The starting design was a 76-residue minibinder that wrapped four helices around its target, the flagellar secretion chaperone FliS from a Myxococcales bacterium.

Target sequence: MIPTRKNNPYAQARVDSASPEQILIMLYDAAIKDIRTAQEAIAVNDRGQKAKSLDHGVKVVMELINSLRPDKAPEIAENLRRLYDFMIDRMIQANLKNDAEQLTPVMKVLVELREAWVEAIRMQRANRNSGVLGA

Starting design: KKTLKEVKEEVEEYRDYLPYFVDFDRAEEAAERLLVNDDGDDSNTDDTLKKMYEKFKERHGEDYEEVIKELEKMVE

Predicted starting complex, target first:
Amino acid sequence: MIPTRKNNPYAQARVDSASPEQILIMLYDAAIKDIRTAQEAIAVNDRGQKAKSLDHGVKVVMELINSLRPDKAPEIAENLRRLYDFMIDRMIQANLKNDAEQLTPVMKVLVELREAWVEAIRMQRANRNSGVLGA
Amino acid sequence: KKTLKEVKEEVEEYRDYLPYFVDFDRAEEAAERLLVNDDGDDSNTDDTLKKMYEKFKERHGEDYEEVIKELEKMVE
């Protein structure tokens, strides 16, 4: 095991240079990596790596929930929260049951929502270039 | 109740209002904590996940399993 500092300088540089919207995508990518790693770990009976990856993945998704603003946009925030709750349940079940099939729908939600966020951000930036949003 | 496809469309429709439903300052703090400062300590992670599960169930109350069953339909 390579000793790591508590502050990963490569990850720090990525976070420091990322736009706020890119931070959201980075969290999705981290969760996707966690799910893929857990699926691989279950396939080879590596319970330690499975638990580590799923623990991190659940924490990432909980922070996605914490980043919602239900007071500002209650309908879309609630719809996203319900999907995130489902993902957390399935990640926990995958760990408890040692069952990678529980993670298939989690990966589906992550990939499809990531695509929606990327497209929304791309469209928003196109509007900014035309001056529609101002700033 | 919206499906996953409908939620994707909703996110894209709200593209001009992203800061109104996502707190990007909180997301950055999460990235610092989970992507930068995570040291990868896996000691007792199974026990930690069990504790997180109990807290997650407690937050959703006695209707937890019914709620999860309904959420399953959203993803299908």

The binder's first helix lay against target Leu80, Leu113 and Ala116, and the following loop covered target Trp117. The second helix reached target Leu24 and Leu27, the third crossed Val58 and Met62, and the fourth rested on Phe86. All structures and binding effects described here, however plausible, were computed rather than measured. Each trial changed the best binder so far, the incumbent, and was judged against it.

Trial 1 changed leucine 4 to tryptophan and leucine 35 to tyrosine. Leu4 had sat among target Lys108, Val109, Glu112 and Leu113, and Leu35 against target Met26 and Leu27. The variant ranked far worse and was dropped. It could not be placed reliably on the target, so one can only suspect that one or both rings were too bulky.

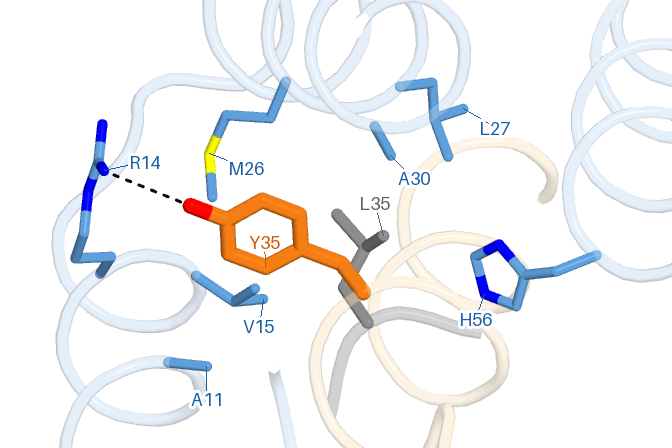
Leucine 35 to tyrosine near target Met26 and Leu27, with the old side chain gray, the new one orange and target residues blue. Dashes in these pictures mark polar contacts in a single prediction; the discussion ignores those that don't recur across predictions.

Trial 2 changed histidine 60 to tyrosine, where the histidine had leaned on target Asp85 and hydrogen-bonded to it. Predicted binding hardly moved, and the incumbent stayed. Tyrosine kept the hydrogen bond with less packing, apparently trading one donor for another.

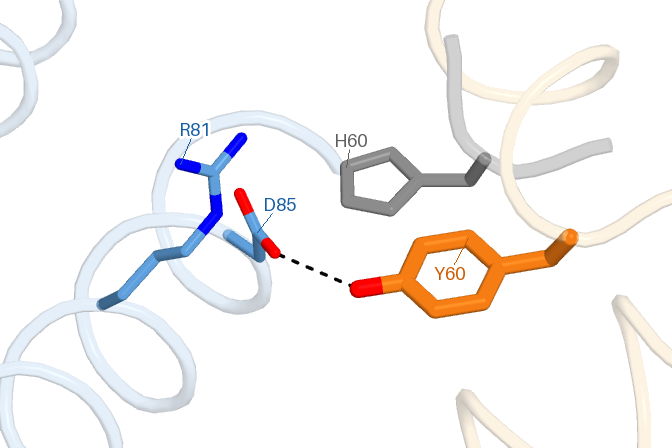
Histidine 60 to tyrosine beside target Arg81 and Asp85.

Trial 3 paired phenylalanine 21 to methionine with alanine 27 to valine. Phe21 had touched target Ala73, Ile76 and Trp117 and shared a backbone hydrogen bond with Arg69; Ala27 had only grazed target Ile23, Leu27 and Ser67. The pair ranked better and became the incumbent. Met21 retained only target Ile76 and Trp117, while Val27 settled against target Ile23 and Leu24. Filling that hydrophobic patch was a plausible source of the gain, though neither change was tested alone.

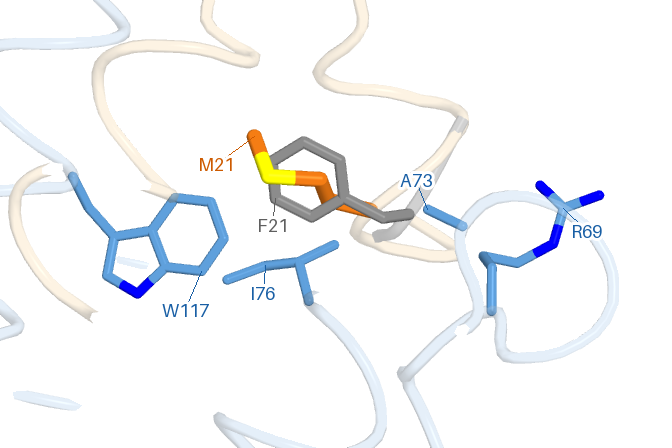
Phenylalanine 21 to methionine among target Arg69, Ala73, Ile76 and Trp117.

In trial 4 the changes were lysine 8 to tryptophan and leucine 18 to valine. Lys8 had formed salt bridges with target Glu112 and Glu115, and Leu18 had touched target Trp117 and Ile121. The result was expected to be a much weaker binder and was discarded. Trp8 lay on target Glu112, Leu113 and Ala116, and Val18 exchanged target Ile121 for Ala120. Losing the charge pairing probably hurt, and the shorter valine may have contributed.

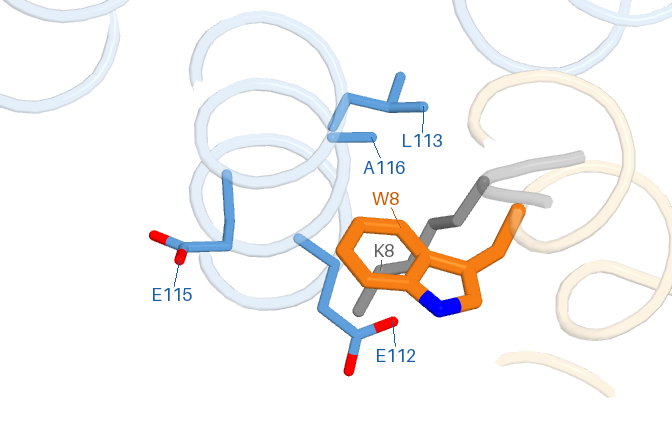
Lysine 8 to tryptophan against target Glu112, Leu113, Glu115 and Ala116.

Trial 5 took valine 7 to alanine and valine 75 to leucine. Val7 had rested on target Asn79, Leu80 and Leu83; Val75 had met target Phe86, Pro105 and Val109, its backbone hydrogen-bonded to Lys108. This design ranked far below the incumbent. Ala7 reached only target Leu80, Leu75 lost target Pro105 and Lys108, and binder Lys2 and Lys8 each lost a salt bridge. Either change may have unsettled a close fit near the ends of the chain.

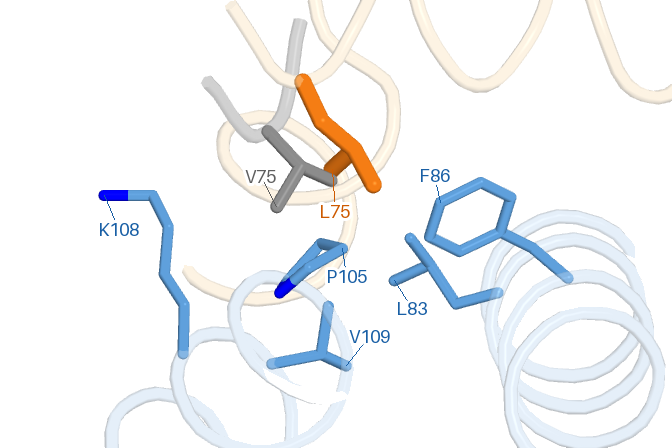
Valine 75 to leucine near target Phe86, Pro105, Lys108 and Val109.

Trial 6 combined aspartate 42 to asparagine with tyrosine 53 to glutamate. Asp42 had touched target Lys52, while Tyr53 had lain on target Ile92 and hydrogen-bonded to Gln93. The ranking was about the same, so neither was kept. Asn42 made no lasting contact and Glu53 held only target Ile92, suggesting that the lost interactions were dispensable or offset by new packing elsewhere.

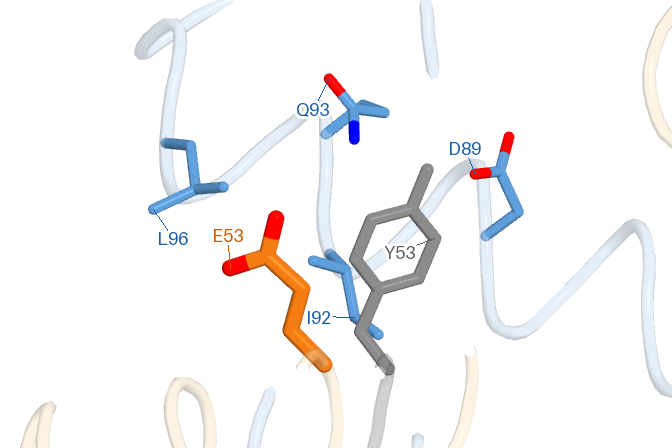
Tyrosine 53 to glutamate beside target Asp89, Ile92 and Gln93.

Trial 7 changed glutamate 12 to aspartate and valine 27 to lysine. Glu12 had lain along target Ala116 and Glu119, and Val27 on target Ile23 and Leu24. The variant was predicted to bind far more weakly and was set aside. Neither new side chain held on to the target. Lysine's charge likely suited the hydrophobic patch poorly, and aspartate may have been too short.

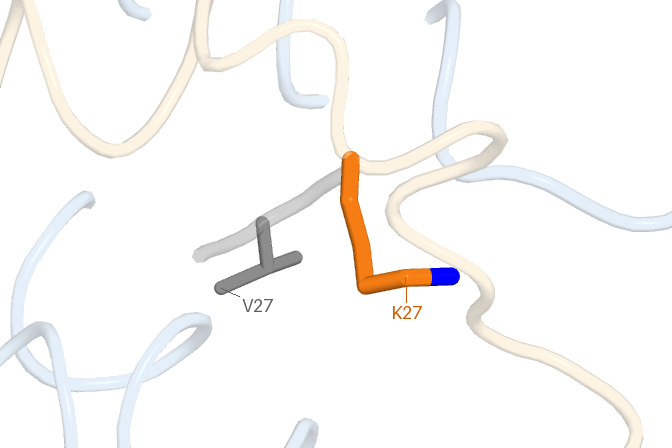
Valine 27 to lysine, with the old binder laid onto the new pose and no target residue close enough to draw.

Trial 8 brought leucine 18 to methionine and alanine 30 to asparagine. Leu18 had contacted target Trp117 and Ile121, and Ala30 target Glu63. The design ranked level with the incumbent, which remained. Met18 added target Ala120 and Gln124, and Asn30 hydrogen-bonded to target Glu63, but binder Val27 slipped off target Leu24. Gains and losses may have cancelled.

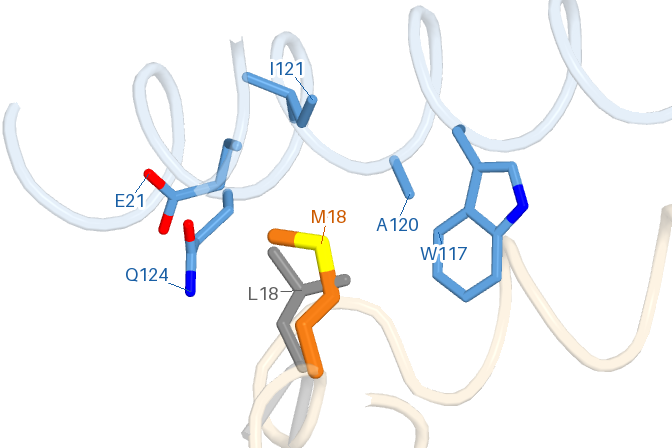
Leucine 18 to methionine among target Trp117, Ala120, Ile121 and Gln124.

Trial 9 changed leucine 49 to phenylalanine and glutamate 76 to isoleucine. Leu49 had touched target Asp55, Val58 and Asn95, whereas Glu76 had merely brushed target Lys108. Expected affinity was much the same, and the changes were not retained. The ring traded target Val58 for Leu54 and Ile92. Binder Ile76 hydrogen-bonded to target Lys108 through its backbone, which presumably required no particular side chain.

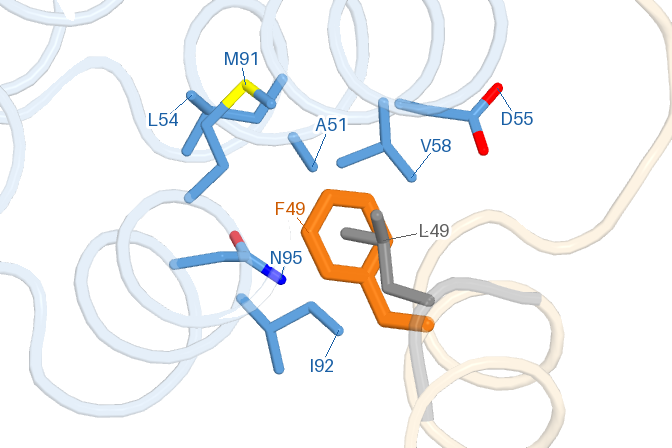
Leucine 49 to phenylalanine near target Leu54, Asp55, Val58, Ile92 and Asn95.

In trial 10, valine 7 to phenylalanine came with histidine 60 to lysine. Val7 had fitted against target Asn79, Leu80 and Leu83, and His60 had hydrogen-bonded to target Asp85. The pair ranked far worse and was dropped. Phe7 additionally reached target Ile76 and Leu113, but binder Lys2 and Leu4 lost contacts, as though the ring had wedged the helix outward. Lys60 formed a salt bridge with target Asp85, though close to the like charge of target Arg81, another possible cost.

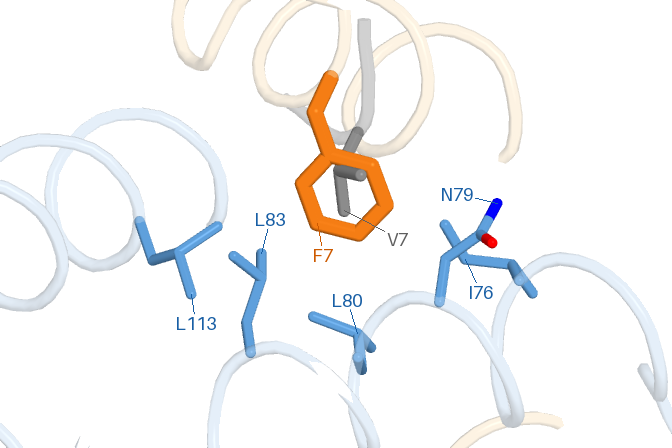
Valine 7 to phenylalanine among target Ile76, Asn79, Leu80, Leu83 and Leu113.

Trial 11 changed tyrosine 14 to arginine and arginine 33 to tyrosine. Tyr14 had leaned on target Ile76, and Arg33 had made a salt bridge with target Glu63. Predicted binding was essentially unchanged, leaving the incumbent in place. Both replacements only skimmed the target, so the original contacts probably contributed little.

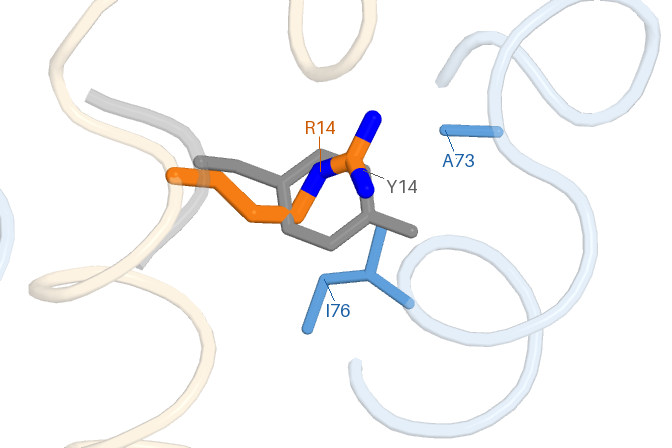
Tyrosine 14 to arginine near target Ala73 and Ile76.

Trial 12 took arginine 15 to alanine and isoleucine 68 to methionine. Arg15 had lain against target Ala120 and Met123, and Ile68 against target Phe86 and Asp89. This variant was predicted to bind more tightly, and both changes were carried forward. Ala15 touched target Ala120, and Met68 kept the isoleucine's partners. The contacts did not explain the gain, although removing a long charged side chain from a nonpolar surface might have helped.

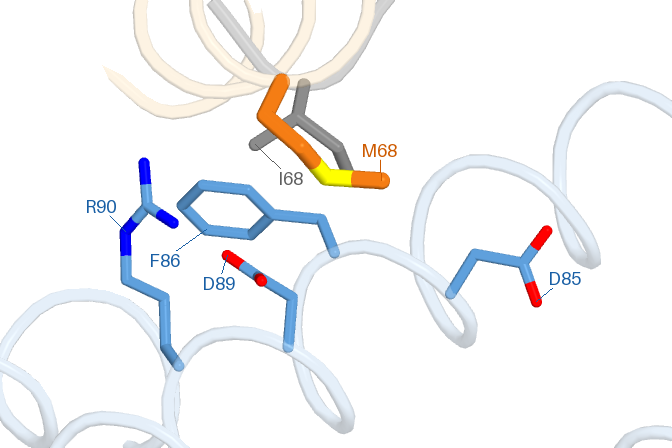
Isoleucine 68 to methionine beside target Phe86 and Asp89.

Trial 13 paired leucine 18 to isoleucine with methionine 52 to tyrosine. Leu18 had by then touched target Trp117, Ile121 and Gln124, and Met52 target Val58 and Met62. The design ranked about equal and was not adopted. Ile18 swapped target Trp117 for Ala120, while Tyr52 kept the old partners and added target Lys59. Both sites seemed to tolerate some variation in shape.

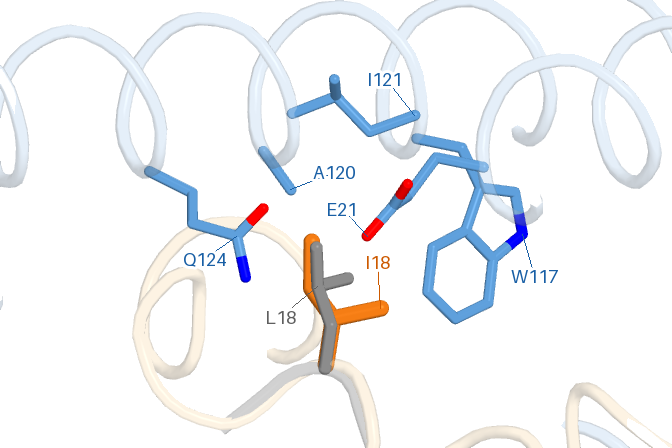
Leucine 18 to isoleucine near target Trp117, Ala120, Ile121 and Gln124.

Trial 14 changed glutamate 12 to aspartate and leucine 35 to valine. Glu12 had rested on target Ala116 and Glu119, and Leu35 on target Met26 and Leu27. The result was expected to be a weaker binder, so the incumbent stood. Each shortened side chain scarcely reached its former partners. Lost packing was the likely cause, but the blame could not be divided.

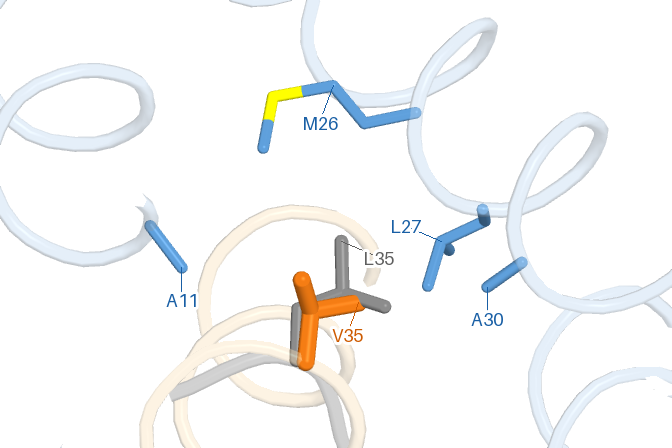
Leucine 35 to valine facing target Ala11, Met26, Leu27 and Ala30.

Trial 15 combined threonine 45 to lysine with phenylalanine 56 to leucine. Thr45 had touched target Ala51, and Phe56 target Asp85 and Ile88. The combination ranked better and took over as incumbent. Lys45 formed a salt bridge with target Asp55, despite the nearby positive charge of target Lys59, and Leu56 added target Asp89. Charge pairing, an easier fit for the third helix, or both could have been responsible.

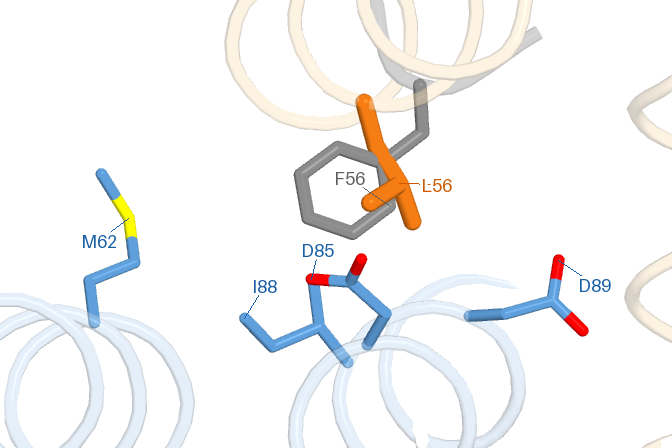
Phenylalanine 56 to leucine among target Met62, Asp85, Ile88 and Asp89.

Trial 16 changed histidine 60 to tyrosine in this incumbent, where the histidine had hydrogen-bonded to target Asp85. Tighter binding was predicted, and the change was kept. Tyr60 both hydrogen-bonded to target Asp85 and lay against it, while binder Met52 reached target Ile88 and binder Arg59 formed a salt bridge with target Glu78. The same change had been neutral in trial 2, so its value evidently depended on its surroundings; perhaps the smaller Leu56, one helical turn away, had made room.

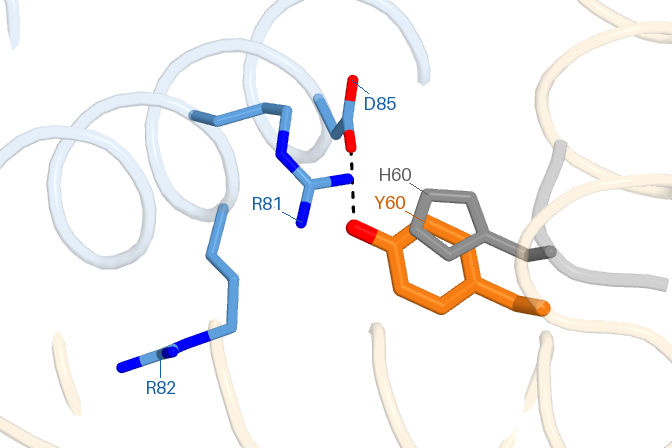
Histidine 60 to tyrosine near target Arg81, Arg82 and Asp85.

Trial 17 took valine 11 to isoleucine and tyrosine 17 to aspartate. Val11 had met target Ile76, Ala116 and Trp117, while Tyr17 had no consistent partner. The ranking barely shifted, and neither change was adopted. Ile11 kept target Ala116 and Trp117, and Asp17 likewise stayed off the target, which probably explained the indifference.

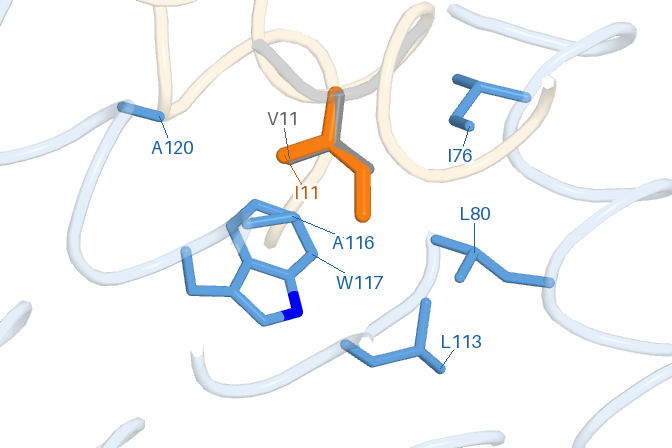
Valine 11 to isoleucine beside target Ile76, Ala116 and Trp117.

Trial 18 changed glutamate 28 to arginine, where the glutamate had rested on target Pro20. The variant was predicted to bind about as tightly as the incumbent, which stayed. Arg28 hydrogen-bonded to the backbone of target Val15 and Ala18 and touched Ile23. Those bonds may only have repaid the cost of ordering and desolvating a long side chain.

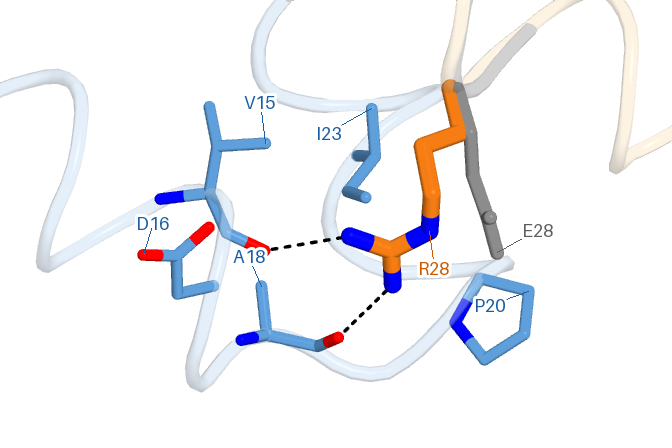
Glutamate 28 to arginine near target Val15, Ala18, Pro20 and Ile23.

The best design was the one from trial 16, which ranked far better than the start and had a confidently predicted interface. Its new residues were Ala15, Met21, Val27, Lys45, Leu56, Tyr60 and Met68.

Final design: KKTLKEVKEEVEEYADYLPYMVDFDRVEEAAERLLVNDDGDDSNKDDTLKKMYEKLKERYGEDYEEVMKELEKMVE

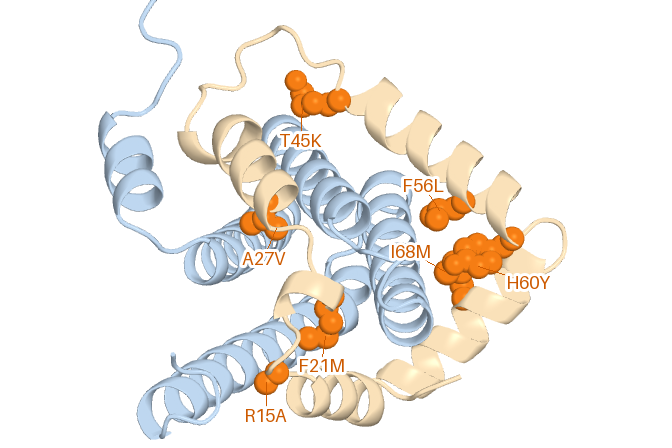
The whole final complex, with the target pale blue, the binder pale orange and side chains that differ from the start as orange spheres.

The predictions favored medium-sized nonpolar side chains on the target's hydrophobic patches, though paired changes left most individual contributions uncertain. Binder Leu4 and Val7 covered the surface around target Leu80, Leu83 and Leu113, and binder Val75 met target Phe86 and Val109. Binder Val27 and Leu35 covered target Ile23, Leu24, Met26 and Leu27. Around target Trp117, binder positions 11, 18 and 21 accepted more than one hydrophobic shape.

Near the target's acidic residues, the favored design placed binder Lys8 by Glu112 and Glu115, and binder Lys45 by Asp55, although that salt bridge did not persist in the final model. Binder Leu56, Tyr60 and Met68 lined target Asp85 and Asp89, and only the tyrosine's benefit was isolated, in that setting alone.

The predictions disfavored designs with large rings at binder positions 4, 7, 8 or 35, shortened side chains at 7, 12 or 35, leucine at 75, or lysine at 27. Extra hydrogen bonds from binder positions 28 and 30 brought no evident gain. Preserving a close fit appeared to matter more than adding contacts.